The target is a carrier domain-containing protein from Paenibacillaceae, possibly a single domain of it: MSMAAEALTGKVVDIIAGIANRPAAETSAGHSLAEDLGIDSILMLELLARLEEEFGFELEIDDLRPEKLRSVEAVVRFVREKAGS

The starting binder is a nanobody of 124 residues: EVQLLESGGGEVQPGGSLRLSCAASGFSLSLGINGWYRQAPGKQREWVSTIWRSGKAQYAESVKGRFTISRDNAKNTLYLQMSSLRAEDTAVYYCATWLLDPDSPEGGVFVIYWGQGTLVTVKP

The two are predicted to dock like this:
Amino acid sequence: MSMAAEALTGKVVDIIAGIANRPAAETSAGHSLAEDLGIDSILMLELLARLEEEFGFELEIDDLRPEKLRSVEAVVRFVREKAGS
Amino acid sequence: EVQLLESGGGEVQPGGSLRLSCAASGFSLSLGINGWYRQAPGKQREWVSTIWRSGKAQYAESVKGRFTISRDNAKNTLYLQMSSLRAEDTAVYYCATWLLDPDSPEGGVFVIYWGQGTLVTVKP
Repeated sequence: MSMAAEALTGKVVDIIAGIANRPAAETSAGHSLAEDLGIDSILMLELLARLEEEFGFELEIDDLRPEKLRSVEAVVRFVREKAGS
Repeated sequence: EVQLLESGGGEVQPGGSLRLSCAASGFSLSLGINGWYRQAPGKQREWVSTIWRSGKAQYAESVKGRFTISRDNAKNTLYLQMSSLRAEDTAVYYCATWLLDPDSPEGGVFVIYWGQGTLVTVKP
């Protein structure tokens, strides 16, 4: 059963904000994961694992493309694609 | 300064076993995603296996059940245990690591680093 687009976005933002140790209200779609939110290699790997768990998909190495992982908005699109397939 | 050095390759009979090692230096393997690729003569390099930081392992369909990837963080070494080897497994095997590039101005960029390769030959 597919999640509504708004609910999925909210869950992704909440996860990203939690990983970055920031309030969700201070996390916006345009934020860069690295530059704006300080998500480093360890936190990025934790984020990816948490997204797999929450949305029930399996990451593949080909998913590690910069256009999918650079920003909050990109990650939301990526999760939507993986979970809606 | 990221360096990966494979070892353990050699000649083996069909059905035999080998364990490949990949010693990493200049970084901790736990900062990235680690994997093995192989390239047979005249072929494109193909993915073999990946291990994530959590220890989750993934395998190409052609090697499932025969190969096992593992990582020893204390020794900073990645392994590939190969068993039930077949002639089609003959290839140069490469250790690979995806690390998040700290110098990317945009962020979110994983860069792949390669070892030099170790030759595995399964005799006909």

The site is largely helical. Its hydrophobic residues, including I42, M44, L45, L48, L59, I61, L64 and L69, lie among acidic ones such as E35, D40, E52, E58 and E60, and the basic R70. Numbering runs sequentially along each chain and follows no antibody scheme. Every structure and change in binding here is computed, and none has been measured. Each design is made from, and compared with, the best one so far, called the template.

In the binder, R53 of CDR2 lies against target I42 and L45, and F110 of CDR3 against target M44, L64 and L69. True or false: would R53W+F110E outperform the template? False: it is predicted to do far worse. No reliable pose emerges. Putting a charge among hydrophobic side chains is a likely cost, though the bulky tryptophan may contribute.

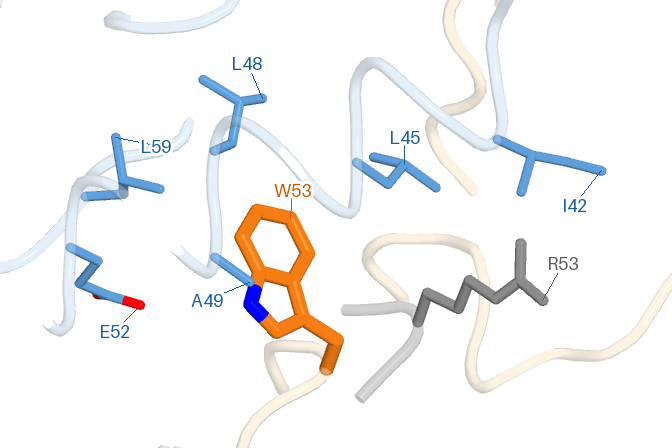
R53W is shown with the old side chain in gray, the new one in orange, and target residues including I42, L45 and E52 in blue. These views use one predicted model apiece and draw its polar contacts as dashes; the text follows the consensus of the predictions, so the two can differ.

I33 of CDR1 touches target L45, I61 and L64, sharing L45 with the binder's R53. How does I33D+R53D alter the interaction? The predicted interaction is greatly diminished, and the binder cannot be placed with confidence. Short, charged aspartates probably make poor partners for a greasy surface with acidic surroundings.

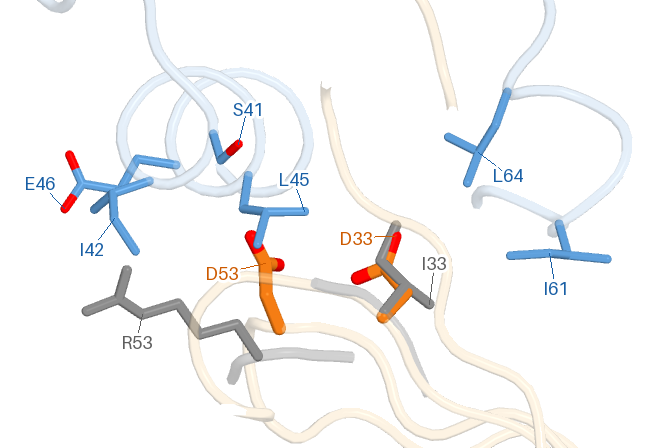
I33D+R53D is overlaid on the template pose beside target I42, L45, I61 and L64.

Q58 of CDR2 hydrogen-bonds to the backbone of target L59, while G107 of CDR3 grazes target A34 and R70. Does Q58Y+G107E retain, exceed or fall short of the template's binding? It is predicted to fall far short, with no dependable pose. Tyrosine may be unable to reproduce the amide's bond, and glutamate may be repelled by nearby acids.

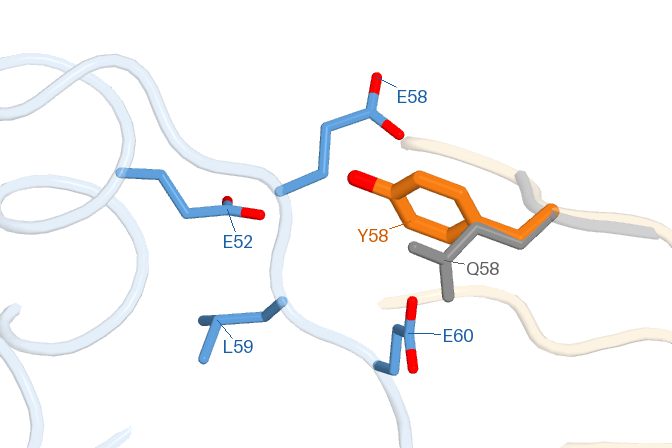
Q58Y is overlaid on the template pose near target E58, L59 and E60.

Close to R53, which covers target I42 and L45, the binder's K56 forms a salt bridge with target E52. Is R53G+K56S positive, negative or null for affinity? Strongly negative, the prediction says. The complex is too uncertain to inspect, but CDR2 gives up both reach and positive charge, which plausibly matter on an acidic target.

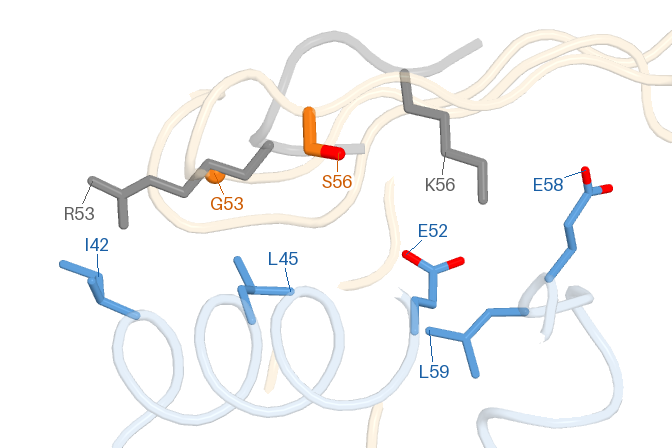
R53G+K56S appears with target I42, L45 and E52.

W52 of CDR2 rests on target L59 and L64, and W98 of CDR3 on target I61. Would W52I+W98I be a gain or a loss? A large predicted loss, leaving no credible pose. Isoleucine is hydrophobic too, so the size or flat shape of one or both rings seems to count.

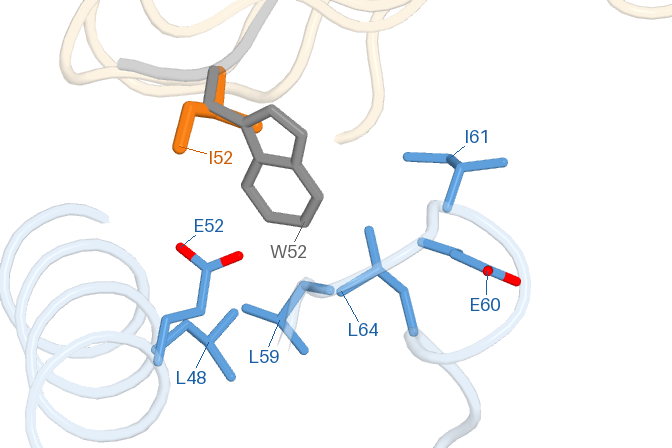
W52I is superimposed on the template pose among target L59, E60, I61 and L64.

R53S+W98L changes the arginine over target I42 and L45 and the tryptophan over target I61. Is binding up, down or flat? Sharply down, as computed, and the binder finds no settled position. Both replacements are smaller and may leave hydrophobic surface uncovered, though their effects cannot be separated.

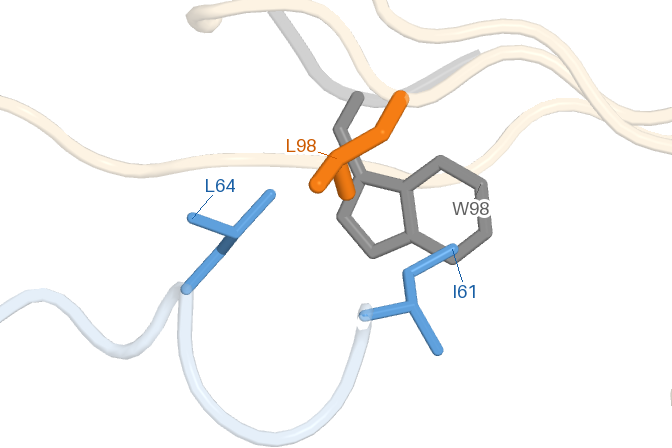
W98L is shown with target I61 and L64.

S30 of CDR1 only brushes target L45, whereas the binder's Q58 bonds to the backbone of target L59. True or false: would S30Y+Q58L beat the template? False: it is expected to bind far less well. No trustworthy structure results. Leucine's side chain cannot hydrogen-bond, which may explain the loss, but tyrosine could also crowd the interface.

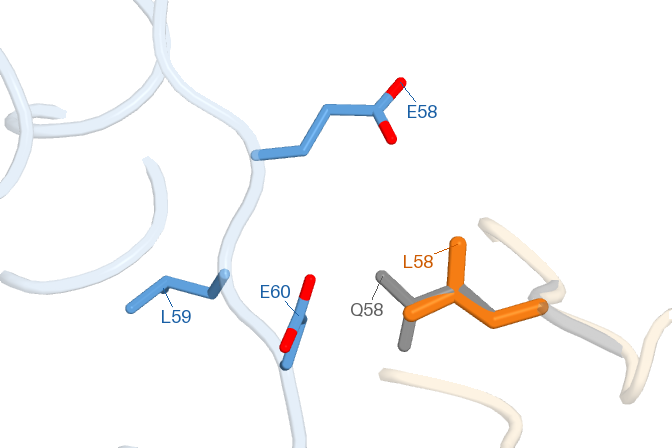
Q58L is laid onto the template pose beside target E58, L59 and E60.

In CDR3, L100 meets target D40 and S41, and G107 lightly touches target A34 and R70. What does L100Y+G107D do to the interaction? The predicted interaction is greatly enhanced, and this design becomes the template.

Y100 keeps the leucine's partners, reaches target M44 and makes a backbone hydrogen bond to target S41. Elsewhere, binder P102 now meets target D40, and binder F110 reaches target L48. D107 leans on target R70 but sits near the like charge of target E35. The larger ring may seat CDR3 more snugly, although the gain belongs to the pair.

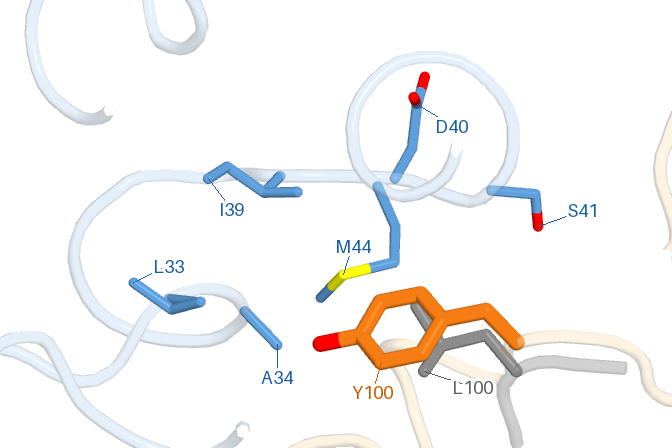
L100Y is shown with target I39, D40, S41 and M44.

In this template, W52 contacts target L59 and E60, and W98 contacts target I61 and L64. Does W52F+W98L match, surpass or trail its binding? It trails by a wide predicted margin and lacks a reliable pose. Keeping a smaller aromatic ring at position 52 is apparently not enough when position 98 also shrinks.

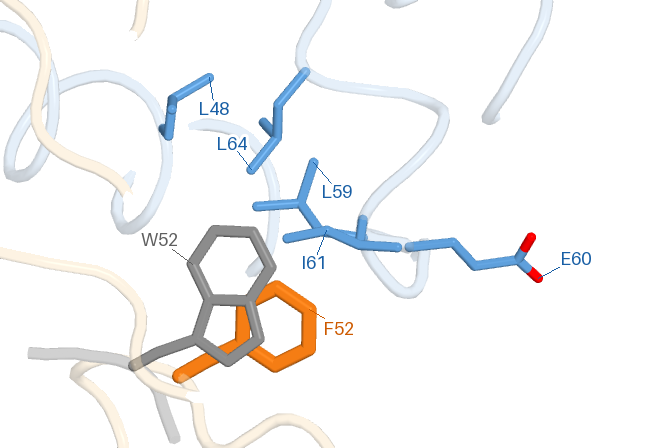
W52F appears among target L59, E60, I61 and L64.

The binder's K56 pairs with target E52, and its Q58 now hydrogen-bonds to target E58 as well as the L59 backbone. Would you rate K56R+Q58Y positive, negative or null? Strongly negative for predicted affinity, with no convincing pose. Because arginine preserves the charge, suspicion falls more on the loss of glutamine.

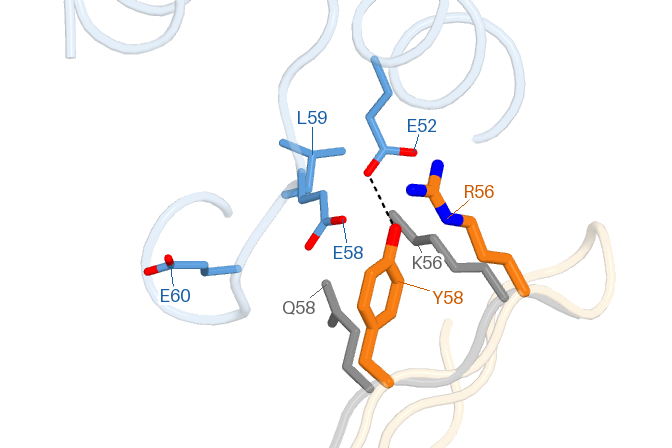
K56R+Q58Y is shown with target E52, E58, L59 and E60.

Binder R53 now rests on target L45, while F110 nestles among target M44, L45, L48, L64 and L69. Is R53L+F110M a gain or a loss? A heavy loss in modelled binding. L53 still touches target L45, but M110 keeps only target L64, and binder I33 loses target I61. The contacts suggest that a flexible methionine cannot fill the space the phenyl ring occupies.

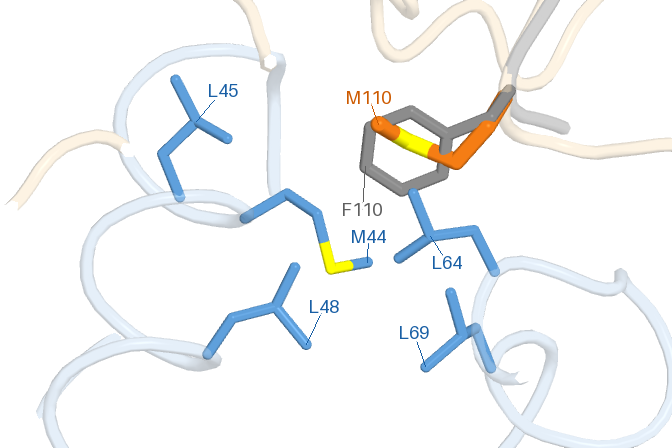
F110M is shown among target M44, L45, L48, L64 and L69.

W52 lies over target L59 and E60, and P102 of CDR3 against target D40. Does binding go up, go down or stay flat after W52L+P102V? It is predicted to go far down, and the binder's placement becomes uncertain. Leucine offers less surface than tryptophan, and removing proline may loosen the loop; either could be responsible.

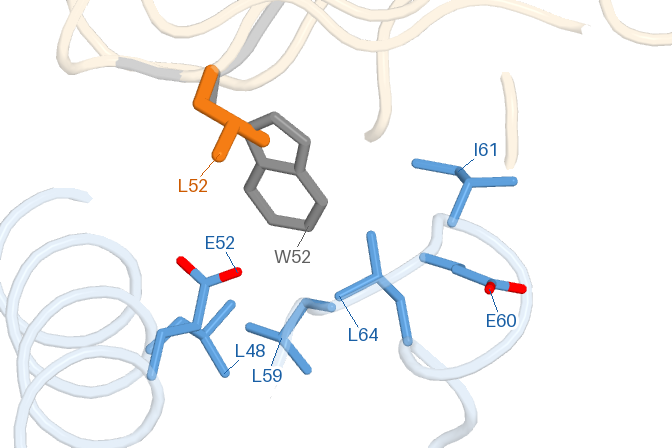
W52L is overlaid on the template pose near target L59, E60 and L64.

Binder S30 skims target L45, and W98 covers target I61 and L64. Is it true that S30R+W98S would outperform the template? No, it is predicted to underperform badly. Neither new residue keeps a steady contact, and the pose shifts, separating binder I33, W52 and P102 from target I61, E60 and D40, respectively. W98 may therefore help position the whole interface, although an effect of the arginine cannot be excluded.

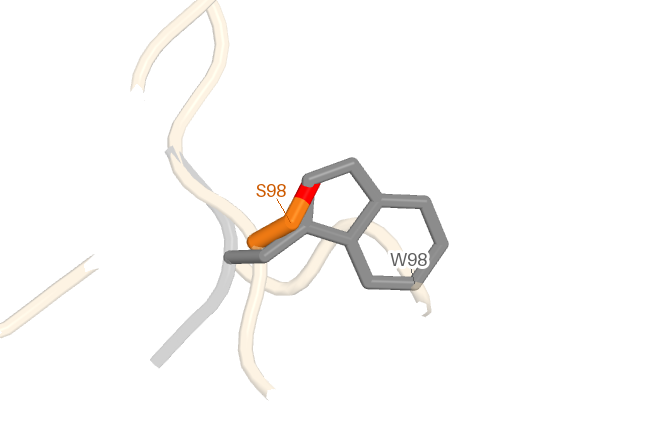
W98S is shown with the old binder laid onto the new pose and no target residue near enough to draw.

K56 makes its salt bridge to target E52, while I112 of CDR3 has no lasting contact with the target. How does K56R+I112D change the interaction? It is enhanced in the prediction, and both mutations pass into the template.

R56 bridges to both target E52 and E58 and lies against the latter, while binder Q58 gives up its hydrogen bond to that glutamate. Arginine's broad charged group probably suits the neighboring acids. D112 also stays clear of the target, so the contacts do not explain any part it plays.

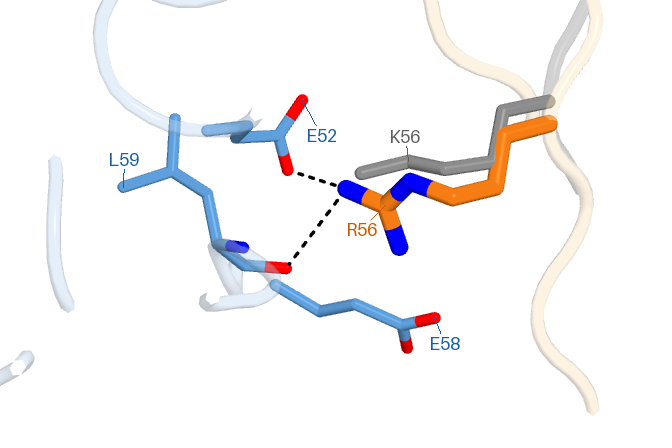
K56R is shown with target E52, E58 and L59.

L31 of CDR1 touches target I42, and Y100 spans target D40, S41 and M44. Does L31Q+Y100A retain, exceed or fall short of the template's binding? It falls far short in the computation, with no well-defined pose. A polar residue facing isoleucine and the removal of the tyrosine ring could each cost hydrophobic contact.

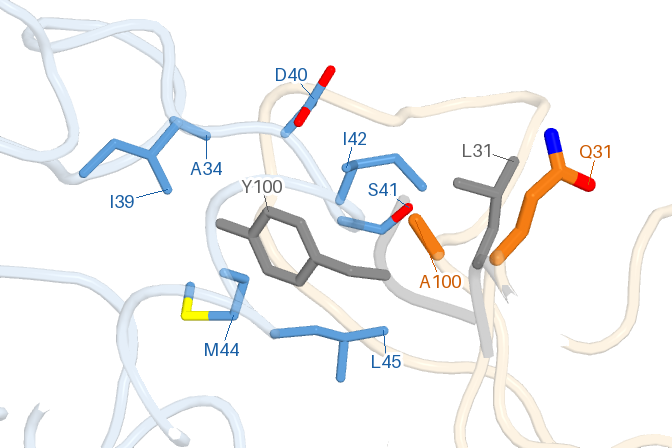
L31Q+Y100A appears with target D40, S41, I42 and M44.

L31S+W52F replaces the leucine on target I42 and the tryptophan on target L59 and E60. Is that positive, negative or null for affinity? Negative, by prediction, so the template stays. S31 only grazes target S41, I42 and L45, and F52 keeps target L59 but loses E60. The smaller side chains seem to preserve a bound pose while covering less of the site.

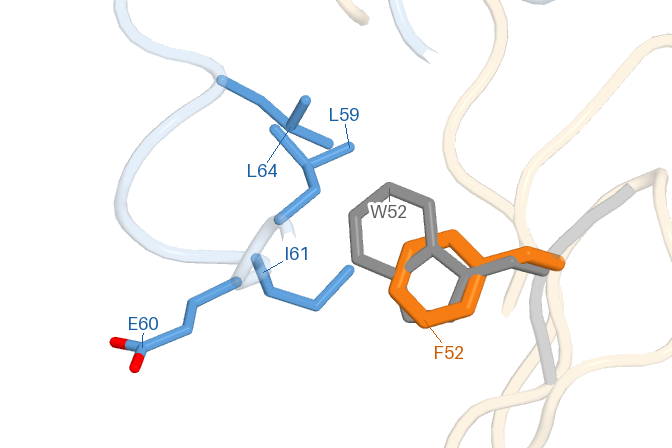
W52F is drawn beside target L59, E60, I61 and L64.

Binder I33 contacts target L45, I61 and L64. D107 now hydrogen-bonds to target S32 and the backbone of target E35, while pressing close to that glutamate's negative charge. Would I33V+D107G be a gain or a loss? A predicted gain, and both mutations are kept.

V33 touches only target I61, and the restored glycine just brushes target A34, E35 and R70. Thinner contacts do not themselves explain an improvement. Relief of charge repulsion may outweigh the lost bonds, but neither mutation is tested alone.

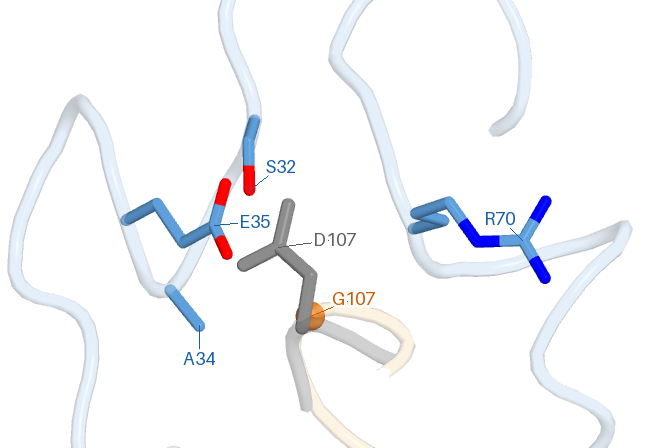
D107G is shown with target S32, A34, E35 and R70.

This design is the best overall. It differs from the start by I33V+K56R+L100Y+I112D, has a confidently modelled interface, and is predicted to bind far better: EVQLLESGGGEVQPGGSLRLSCAASGFSLSLGVNGWYRQAPGKQREWVSTIWRSGRAQYAESVKGRFTISRDNAKNTLYLQMSSLRAEDTAVYYCATWLYDPDSPEGGVFVDYWGQGTLVTVKP

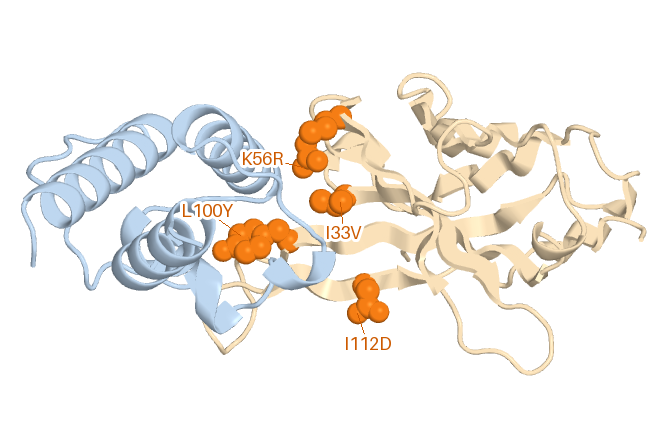
The whole final complex shows the target in pale blue, the binder in pale orange, and the side chains that differ from the start as orange spheres.

So what does this target want from a binder? The predictions favor large aromatic side chains over its hydrophobic surface: F110 among target M44, L45, L48, L64 and L69, W52 over target L59, E60 and L64, W98 on target I61, and Y100 across target D40, S41 and M44. Smaller nonpolar residues complete the cover, with binder L31, V33, P102 and V109 meeting target I42, I61, D40 and P66, respectively.

Around that core, they favor arginine at binder position 56 for target E52 and E58, glutamine at 58 for the target's L59 backbone, and the long R53 along target L45. Binder E106 adds a backbone hydrogen bond to target R70.

Because the mutations come in pairs, each preference is an inference. Taken together, the predictions advise against shrinking the aromatic residues, replacing Q58, removing positive charge from CDR2, or setting short polar or acidic side chains against the hydrophobic patch. More tentatively, they favor glycine over an acid at binder position 107, beside target E35.